# Reshaping a nanobody against ribosomal protein bS6

A tryptophan sits on a β-strand of the target, the small ribosomal subunit protein bS6 from the Microgenomates group. The site around it mixes hydrophobic and polar strand residues, bordered by loops and a helix.

Target sequence: MIILQLQKMSYNLTLVLKSTLNTEDRKKISQKVKSNFDKAKITQSDWGQKALAYPIKREASGVFINMDIETEERLKSDFEKTLNSDSNILRHLLIRTN

Starting nanobody sequence: QVQLQESGGGLVQAGGSLRLSCAAAGRISGDYVMGWFRQAPGKEREFVGTMYLPIGKTYYADSVKGRFIISRDNAKNTVYLQMNSLKPEDTAVYYCAALRMKRAESPPNAYWGQGTQVTVSS

Modelled complex:
Amino acid sequence: MIILQLQKMSYNLTLVLKSTLNTEDRKKISQKVKSNFDKAKITQSDWGQKALAYPIKREASGVFINMDIETEERLKSDFEKTLNSDSNILRHLLIRTN
Amino acid sequence: QVQLQESGGGLVQAGGSLRLSCAAAGRISGDYVMGWFRQAPGKEREFVGTMYLPIGKTYYADSVKGRFIISRDNAKNTVYLQMNSLKPEDTAVYYCAALRMKRAESPPNAYWGQGTQVTVSS
């Protein structure tokens, strides 16, 4: 009996990466972030490089990546701490969307 | 420091429209994502939609997609929520929020308005 499949959680995650990263490093970072979710449907949108109205760590621009995350697993309690420890991730915003 | 005030709530018949306003006092910069949330009696506050100020992108909850539109007027320092095709289940107090993108040991991540009531009658 599959009673536990009745609840799905949705999140929207925005990442701002260093604009000095090349395309391959950007992909490695996004894949590492996705690896925190075992059984999730993740739709990534690359929003490109944009000037920052407020510089971050001397960066005047950042690369914006948005992820739509649907999962049946609770987020690990240290997930955001892991994002904060990566010096290539200037900022993030995680929103529960359901 | 940001202070937010919502307005434009009221009573409307199902199928009708309302436009909510969120006026900001204080600096709103590209560091903020402006969001709309709502809370019905006896329920937890739920996400409605956001506008990412640095890039102008919007994102909506599935329950309001295609019916609600977030826009802004930079000259008035104001964000709007246009609500169309309203349903009784949209009845709630609507809150505006200025969400700061998070980093380690950052200041508080959100400023909230006091809310505006929207009631949709059947």

All structures and binding effects described here are computed predictions, and none has been measured.

Each mutant is made from the best design so far, called the template, and compared with it. Numbering runs sequentially along each chain, without an antibody scheme. Mutations always belong to the nanobody, mainly in its binding loops (CDR1 to CDR3), and their contact partners belong to the target.

## S29D + K57I + M101L + K102Q

The nanobody's Ser29 grazes target Ala53, Lys57 rests on Trp47, and Met101 covers Val16, Arg91, His92 and Leu93. Lys102 forms a salt bridge with Glu80 and backbone hydrogen bonds with His92.

The mutant is inferior by the score. Gln102 keeps a backbone bond but loses the salt bridge, and Leu101 misses Val16. The lost charge pair is a plausible cause.

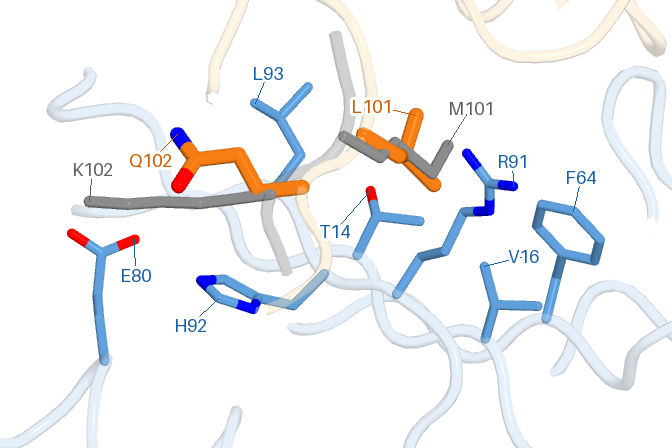
M101L and K102Q near target Val16, Glu80 and His92, with old side chains gray, new ones orange and target residues blue. These views use one predicted model apiece and draw its polar contacts as dashes; only those that persist from model to model count as bonds in the text.

## S29D + Y59I + M101L + R103K

Two of those mutations return with new companions. Tyr59 lies against target Asn12 and Thr97 and hydrogen-bonds to Asp68, while Arg103 leans on Arg91.

This combination is superior by the score and becomes the template. Ile59 contacts Asn12 and Trp47, Leu101 reaches Thr14, and Lys103 hydrogen-bonds to the backbone of Asn84, Asp86 and Ile89. Extra hydrophobic cover on Trp47 may help, as may separating two arginines.

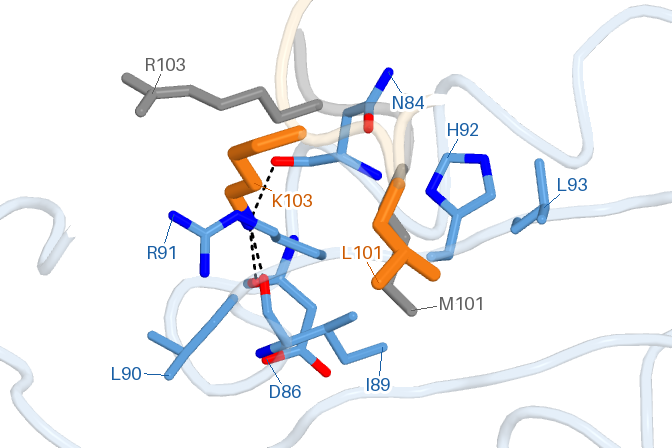
R103K and M101L near target Asn84, Asp86, Ile89 and Arg91.

## I55L + L101K

Ile55 nestles against target Trp47, Lys50 and Phe64, and Leu101 against Thr14, Arg91 and Leu93.

By the score, the pair is far inferior, and no reliable pose emerges. Lysine would bring positive charge near Arg91, and leucine's different branching might fit position 55 poorly.

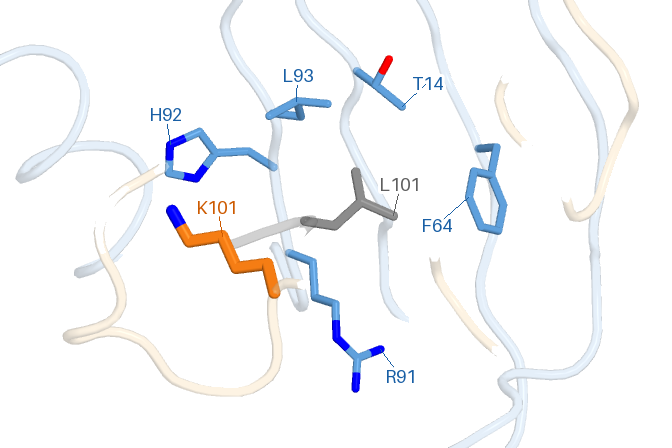
L101K overlaid on the template's pose, near target Thr14, Arg91 and Leu93.

## R27N + D31K + T50Y + Y52D

Arg27 hydrogen-bonds to target Tyr54, and Asp31 pairs with Arg91. The nanobody's Thr50 grazes Ile95, while Tyr52 bonds to Thr14 and contacts Trp47 and Leu93.

The result is far inferior by the score. Tyr50 gains a bond to Thr14, but the salt bridges to Arg91 and Glu80 vanish. Asp52 lies against Trp47 and Phe64, probably a costly place for a charge.

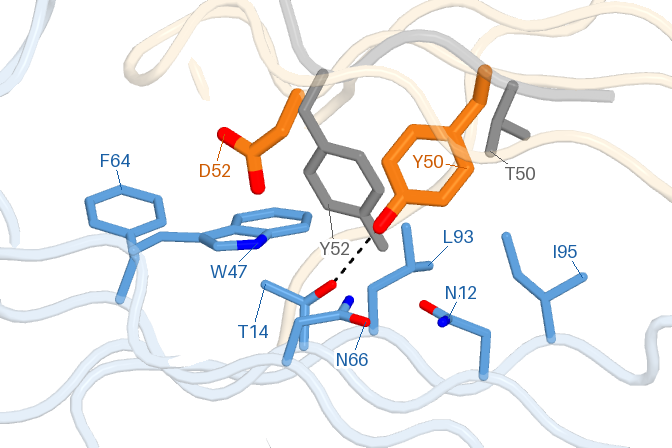
Y52D and T50Y near target Thr14, Trp47, Phe64 and Ile95.

## G30D + I55K + L101T + K102M

Gly30 only brushes target Ala53. Ile55 sits on the aromatic pair Trp47 and Phe64, Leu101 contacts Thr14, Arg91 and Leu93, and Lys102 pairs with Glu80.

The score marks this mutant as far inferior. Lys55 retains only Trp47, and Met102 cannot form a salt bridge. Those losses likely outweigh Thr101's new hydrogen bond to Arg91.

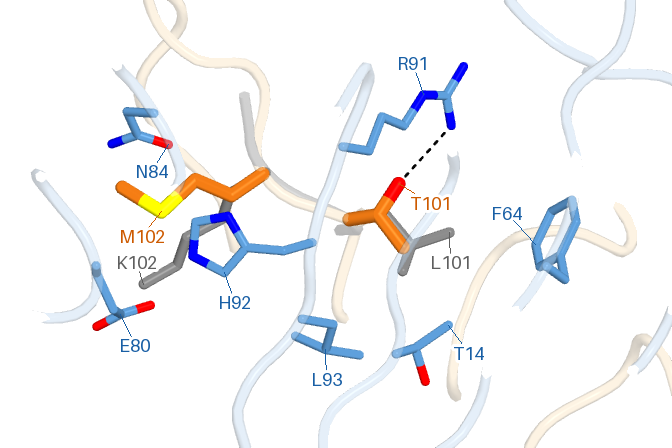
L101T and K102M near target Glu80, Arg91 and His92.

## R27Y + D29E + I59L + L101F

Arg27 bonds to target Tyr54, Asp29 brushes Ala53, Ile59 touches Asn12 and Trp47, and Leu101 lies across Thr14, Arg91 and Leu93.

The mutant is about level by the score, so the template stays. Phe101 adds Val16, Phe64 and His92, and Glu29 meets Tyr54, but Tyr27 disengages and Leu59 misses Trp47. Gains and losses may cancel.

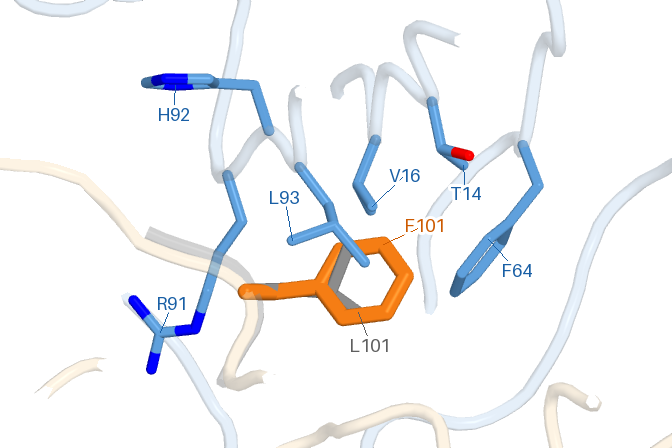
L101F near target Val16, Phe64, His92 and Leu93.

## P54A + K57S + E105G + P107Y

Lys57 rests on target Trp47. The nanobody's Pro54, Glu105 and Pro107 make no lasting contact.

By the score this mutant is superior, and all four mutations are carried forward. Ser57 keeps Trp47, Ala54 grazes Lys50, and positions 105 and 107 remain unengaged. Elsewhere, Asp29 settles on Ala53, Asp31 bonds to Tyr54's backbone and Leu101 reaches Phe64. The mutated residues' own contacts explain little; removing prolines may let the loops settle differently.

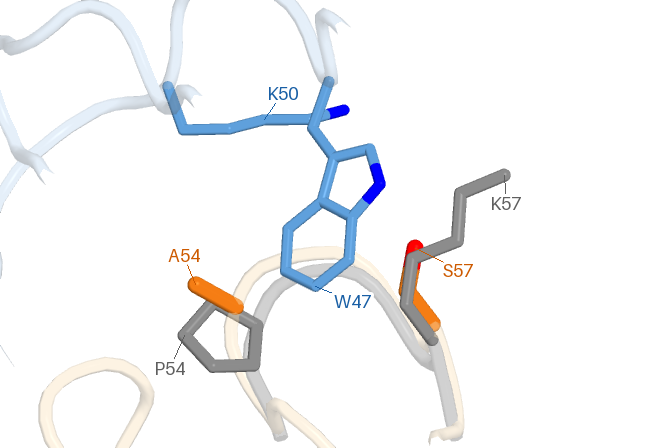
K57S and P54A near target Trp47 and Lys50.

## Y52T + K103S

Tyr52 hydrogen-bonds to target Thr14 and leans on Trp47. Lys103 bonds to the backbone of Asn84 and Ile89.

The pair proves superior by the score and becomes the template. Those bonds disappear and Ser103 makes only glancing contacts, yet Thr52, Ala54 and Ile55 all gain contact with Phe64. A smaller residue at 52 may let CDR2 fit the aromatic pair more closely.

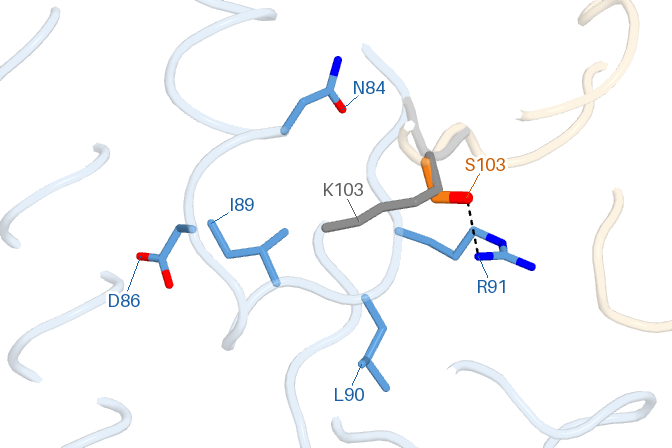
K103S near target Asn84, Ile89, Leu90 and Arg91.

## D29I + T52S + L99P + K102T

Asp29 touches target Ala53, Thr52 spans Trp47 and Phe64, Leu99 covers Leu93 and Ile95, and Lys102 holds Glu80 and His92.

This mutant is far inferior by the score. The pose shifts: Ile29 disengages, Ser52 loses Phe64, Pro99 loses Ile95, and Thr102 trades both partners for a backbone bond to Arg91. The damage is probably shared.

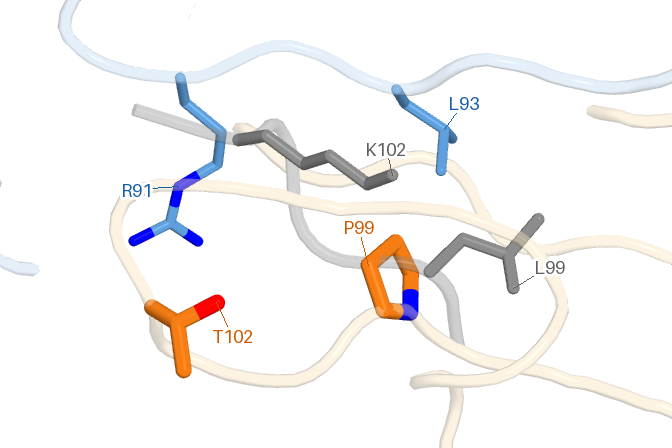
K102T and L99P near target Arg91 and Leu93, with the template overlaid on the new pose.

## T52I + K102S

Thr52 contacts the target's aromatic pair, and Lys102 supplies the bridge to Glu80.

By the score, the outcome is far inferior. The pose moves, with Ile52 touching Thr14 and Trp47 while both it and Ala54 miss Phe64. Ser102 bonds to His92 through its backbone but loses Glu80. Either mutation could be responsible.

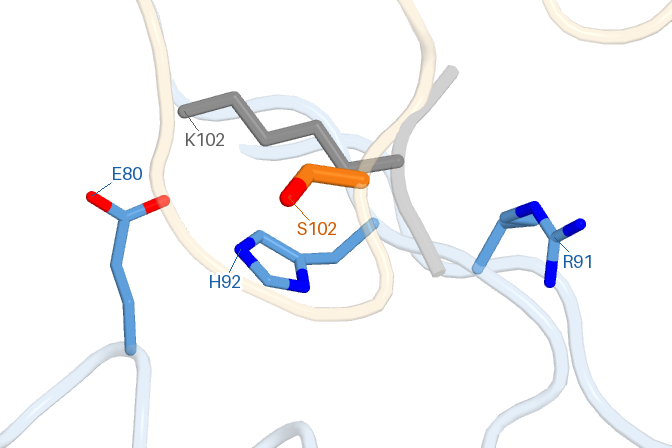
K102S near target Glu80, Arg91 and His92.

## S57T + I59Y + K102S + Y107P

Ser57 and Ile59 touch target Trp47, the latter also Asn12. Lys102 pairs with Glu80, and Tyr107 has no regular partner.

The mutant comes out inferior by the score. Thr57 keeps Trp47, whereas Tyr59 exchanges it for a hydrogen bond to Asp68. Ser102 again keeps His92 without Glu80, suggesting that backbone pairing cannot replace the charge.

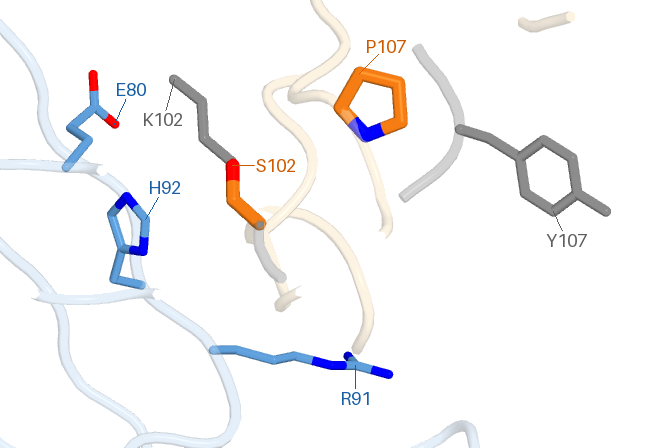
K102S and Y107P, shown with target Glu80, Arg91 and His92.

## R27G + D29Y + D31G + S103P

In CDR1, Arg27 bonds to target Tyr54, Asp29 touches Ala53 and Asp31 pairs with Arg91. Ser103 skims Asn84, Leu90 and Arg91.

The score is essentially unchanged, and the template stays. The mutated CDR1 residues at most graze Ala53, while Pro103 rests on Arg91 and makes a backbone bond to it. Either those CDR1 contacts contribute little or proline compensates.

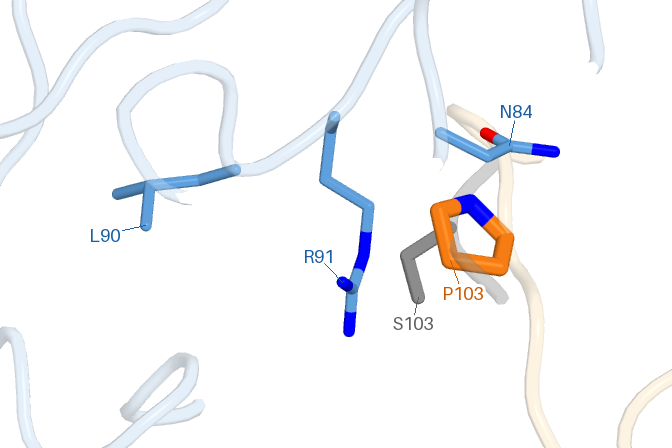
S103P near target Asn84, Leu90 and Arg91.

## L99D + K102S

Leu99 covers target Leu93 and Ile95, while Lys102 engages Glu80 and His92.

Together the mutations are far inferior by the score. Asp99 finds no stable partner, and Ser102 keeps only its backbone bond. Losing hydrophobic packing and a salt bridge at once likely explains the drop.

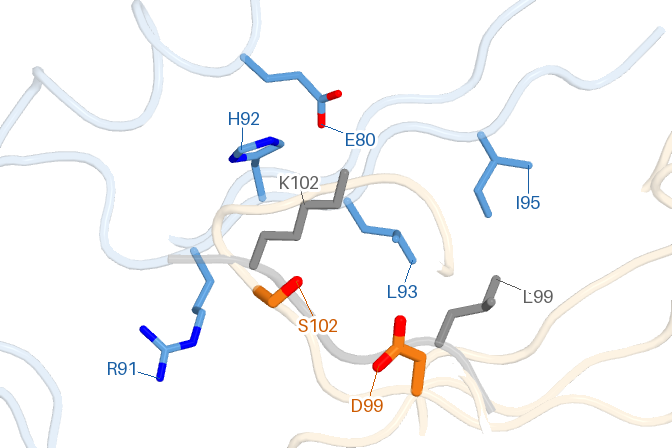
K102S and L99D near target Glu80, Leu93 and Ile95.

## I55Q + L99I + L101D + S103D

Ile55 contacts target Trp47, Lys50 and Phe64, and Leu99 covers Leu93 and Ile95. Leu101 touches Thr14 and Arg91, which Ser103 also skims.

This set is far inferior by the score and yields no dependable pose. Polar replacements at 55 and 101 may strip away packing, though no contacts are available to confirm it.

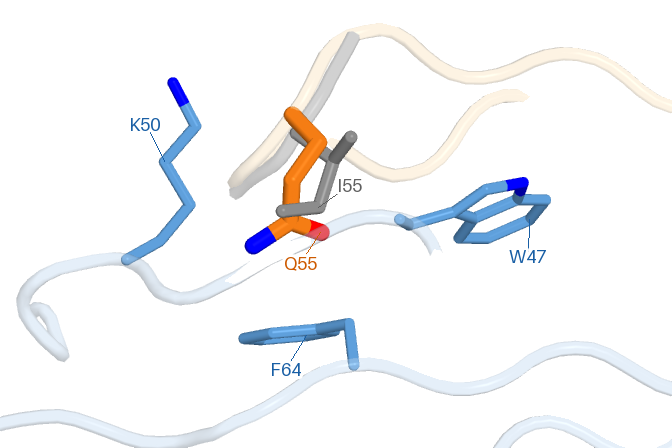
I55Q overlaid on the template's pose, near target Trp47, Lys50 and Phe64.

## A54R + I55L + I59G + L99D

Ala54, Ile55 and Ile59 together cover the target's aromatic pair, and Leu99 lies on Leu93 and Ile95.

The mutant is far inferior by the score, and its placement is uncertain. Adding charges to both hydrophobic patches while deleting the side chain at 59 plausibly disrupts the fit.

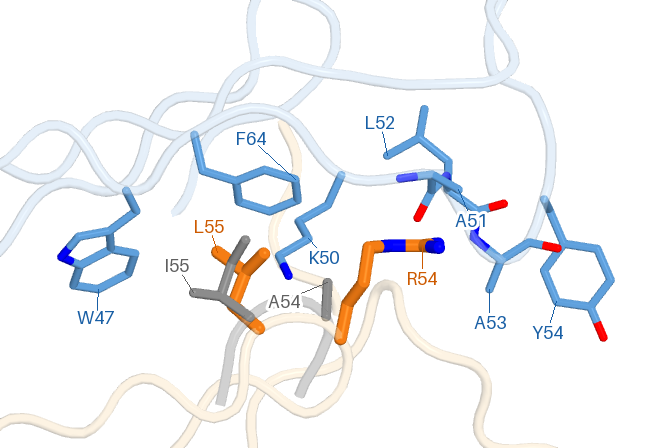
I55L and A54R overlaid on the template's pose, near target Trp47, Lys50 and Phe64.

## R27K + G30E + I59E + S103N

Arg27 bonds to target Tyr54, and Ile59 contacts Asn12 and Trp47. Gly30 brushes Ala53, and Ser103 skims Asn84, Leu90 and Arg91.

By the score, this version is inferior. Lys27 disengages and Glu59 merely grazes its neighbors, although Asn103 reaches target Ile56. Reduced packing at 59 is a likely contributor.

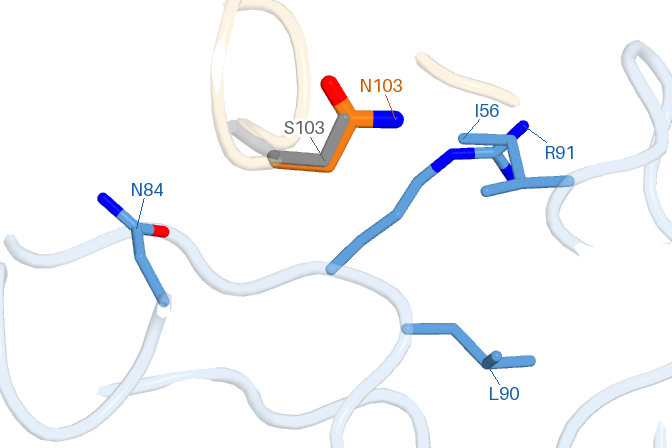
S103N near target Ile56, Asn84, Leu90 and Arg91.

## I55D + S103A

Ile55 lies against target Trp47, Lys50 and Phe64, while Ser103 has only light contacts around Leu90.

The pair is far inferior by the score. Asp55 gains a salt bridge to Lys50 but leaves both rings, and Thr52 and Ile59 each lose an aromatic contact. Ala103's contacts change little, so the likelier cause is position 55.

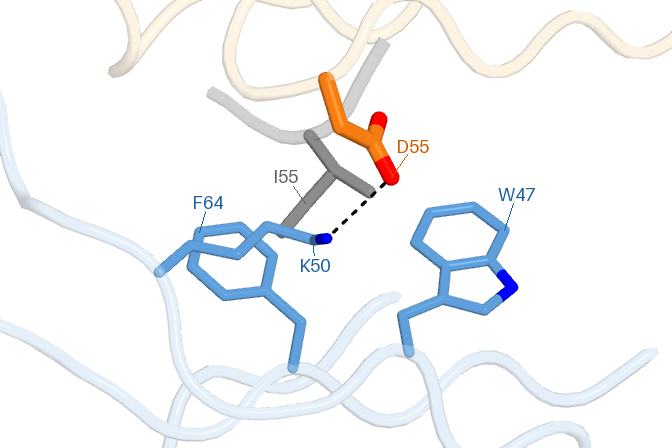
I55D near target Trp47, Lys50 and Phe64.

## D31Q + R100K

Asp31 forms a salt bridge with target Arg91, and Arg100 grazes Leu93.

The mutant roughly ties by the score and is not kept. Gln31 rests on Tyr54, and Lys100 still grazes Leu93. The bridge to Arg91 again appears replaceable.

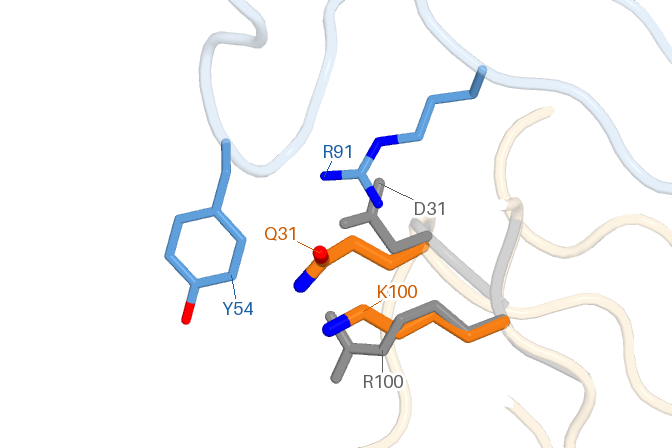
D31Q and R100K, shown with target Tyr54 and Arg91.

## The resulting design and what the target asks for

The best design carries S29D + Y52T + P54A + K57S + Y59I + M101L + R103S + E105G + P107Y. It is far superior to the start by the score, with a confidently predicted interface.

Final sequence: QVQLQESGGGLVQAGGSLRLSCAAAGRIDGDYVMGWFRQAPGKEREFVGTMTLAIGSTIYADSVKGRFIISRDNAKNTVYLQMNSLKPEDTAVYYCAALRLKSAGSYPNAYWGQGTQVTVSS

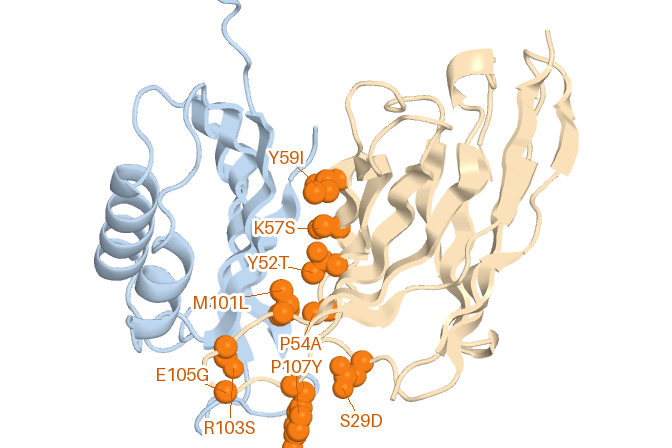
The final complex, with the target pale blue, the nanobody pale orange and side chains that differ from the start as orange spheres.

The predictions favor compact, uncharged CDR2 side chains over target Trp47 and Phe64, here Thr52, Ala54, Ile55, Ser57 and Ile59. They also favor hydrophobic cover for target Leu93 and Ile95, supplied by the nanobody's Val33, Phe37, Phe47 and Leu99. Position 101 accommodates leucine or phenylalanine, and position 102 favors lysine, pairing with target Glu80 while its backbone bonds to His92.

Because mutations came in groups, these assignments are inferences. Still, every mutant that replaces Ile55, Leu99 or Lys102 is inferior, whereas nanobody positions 27, 29, 31 and 103 appear more forgiving. For predicted binding, avoid charges against the hydrophobic patches, keep the partner for Glu80, and do not trade packing on the aromatic pair for an extra polar bond.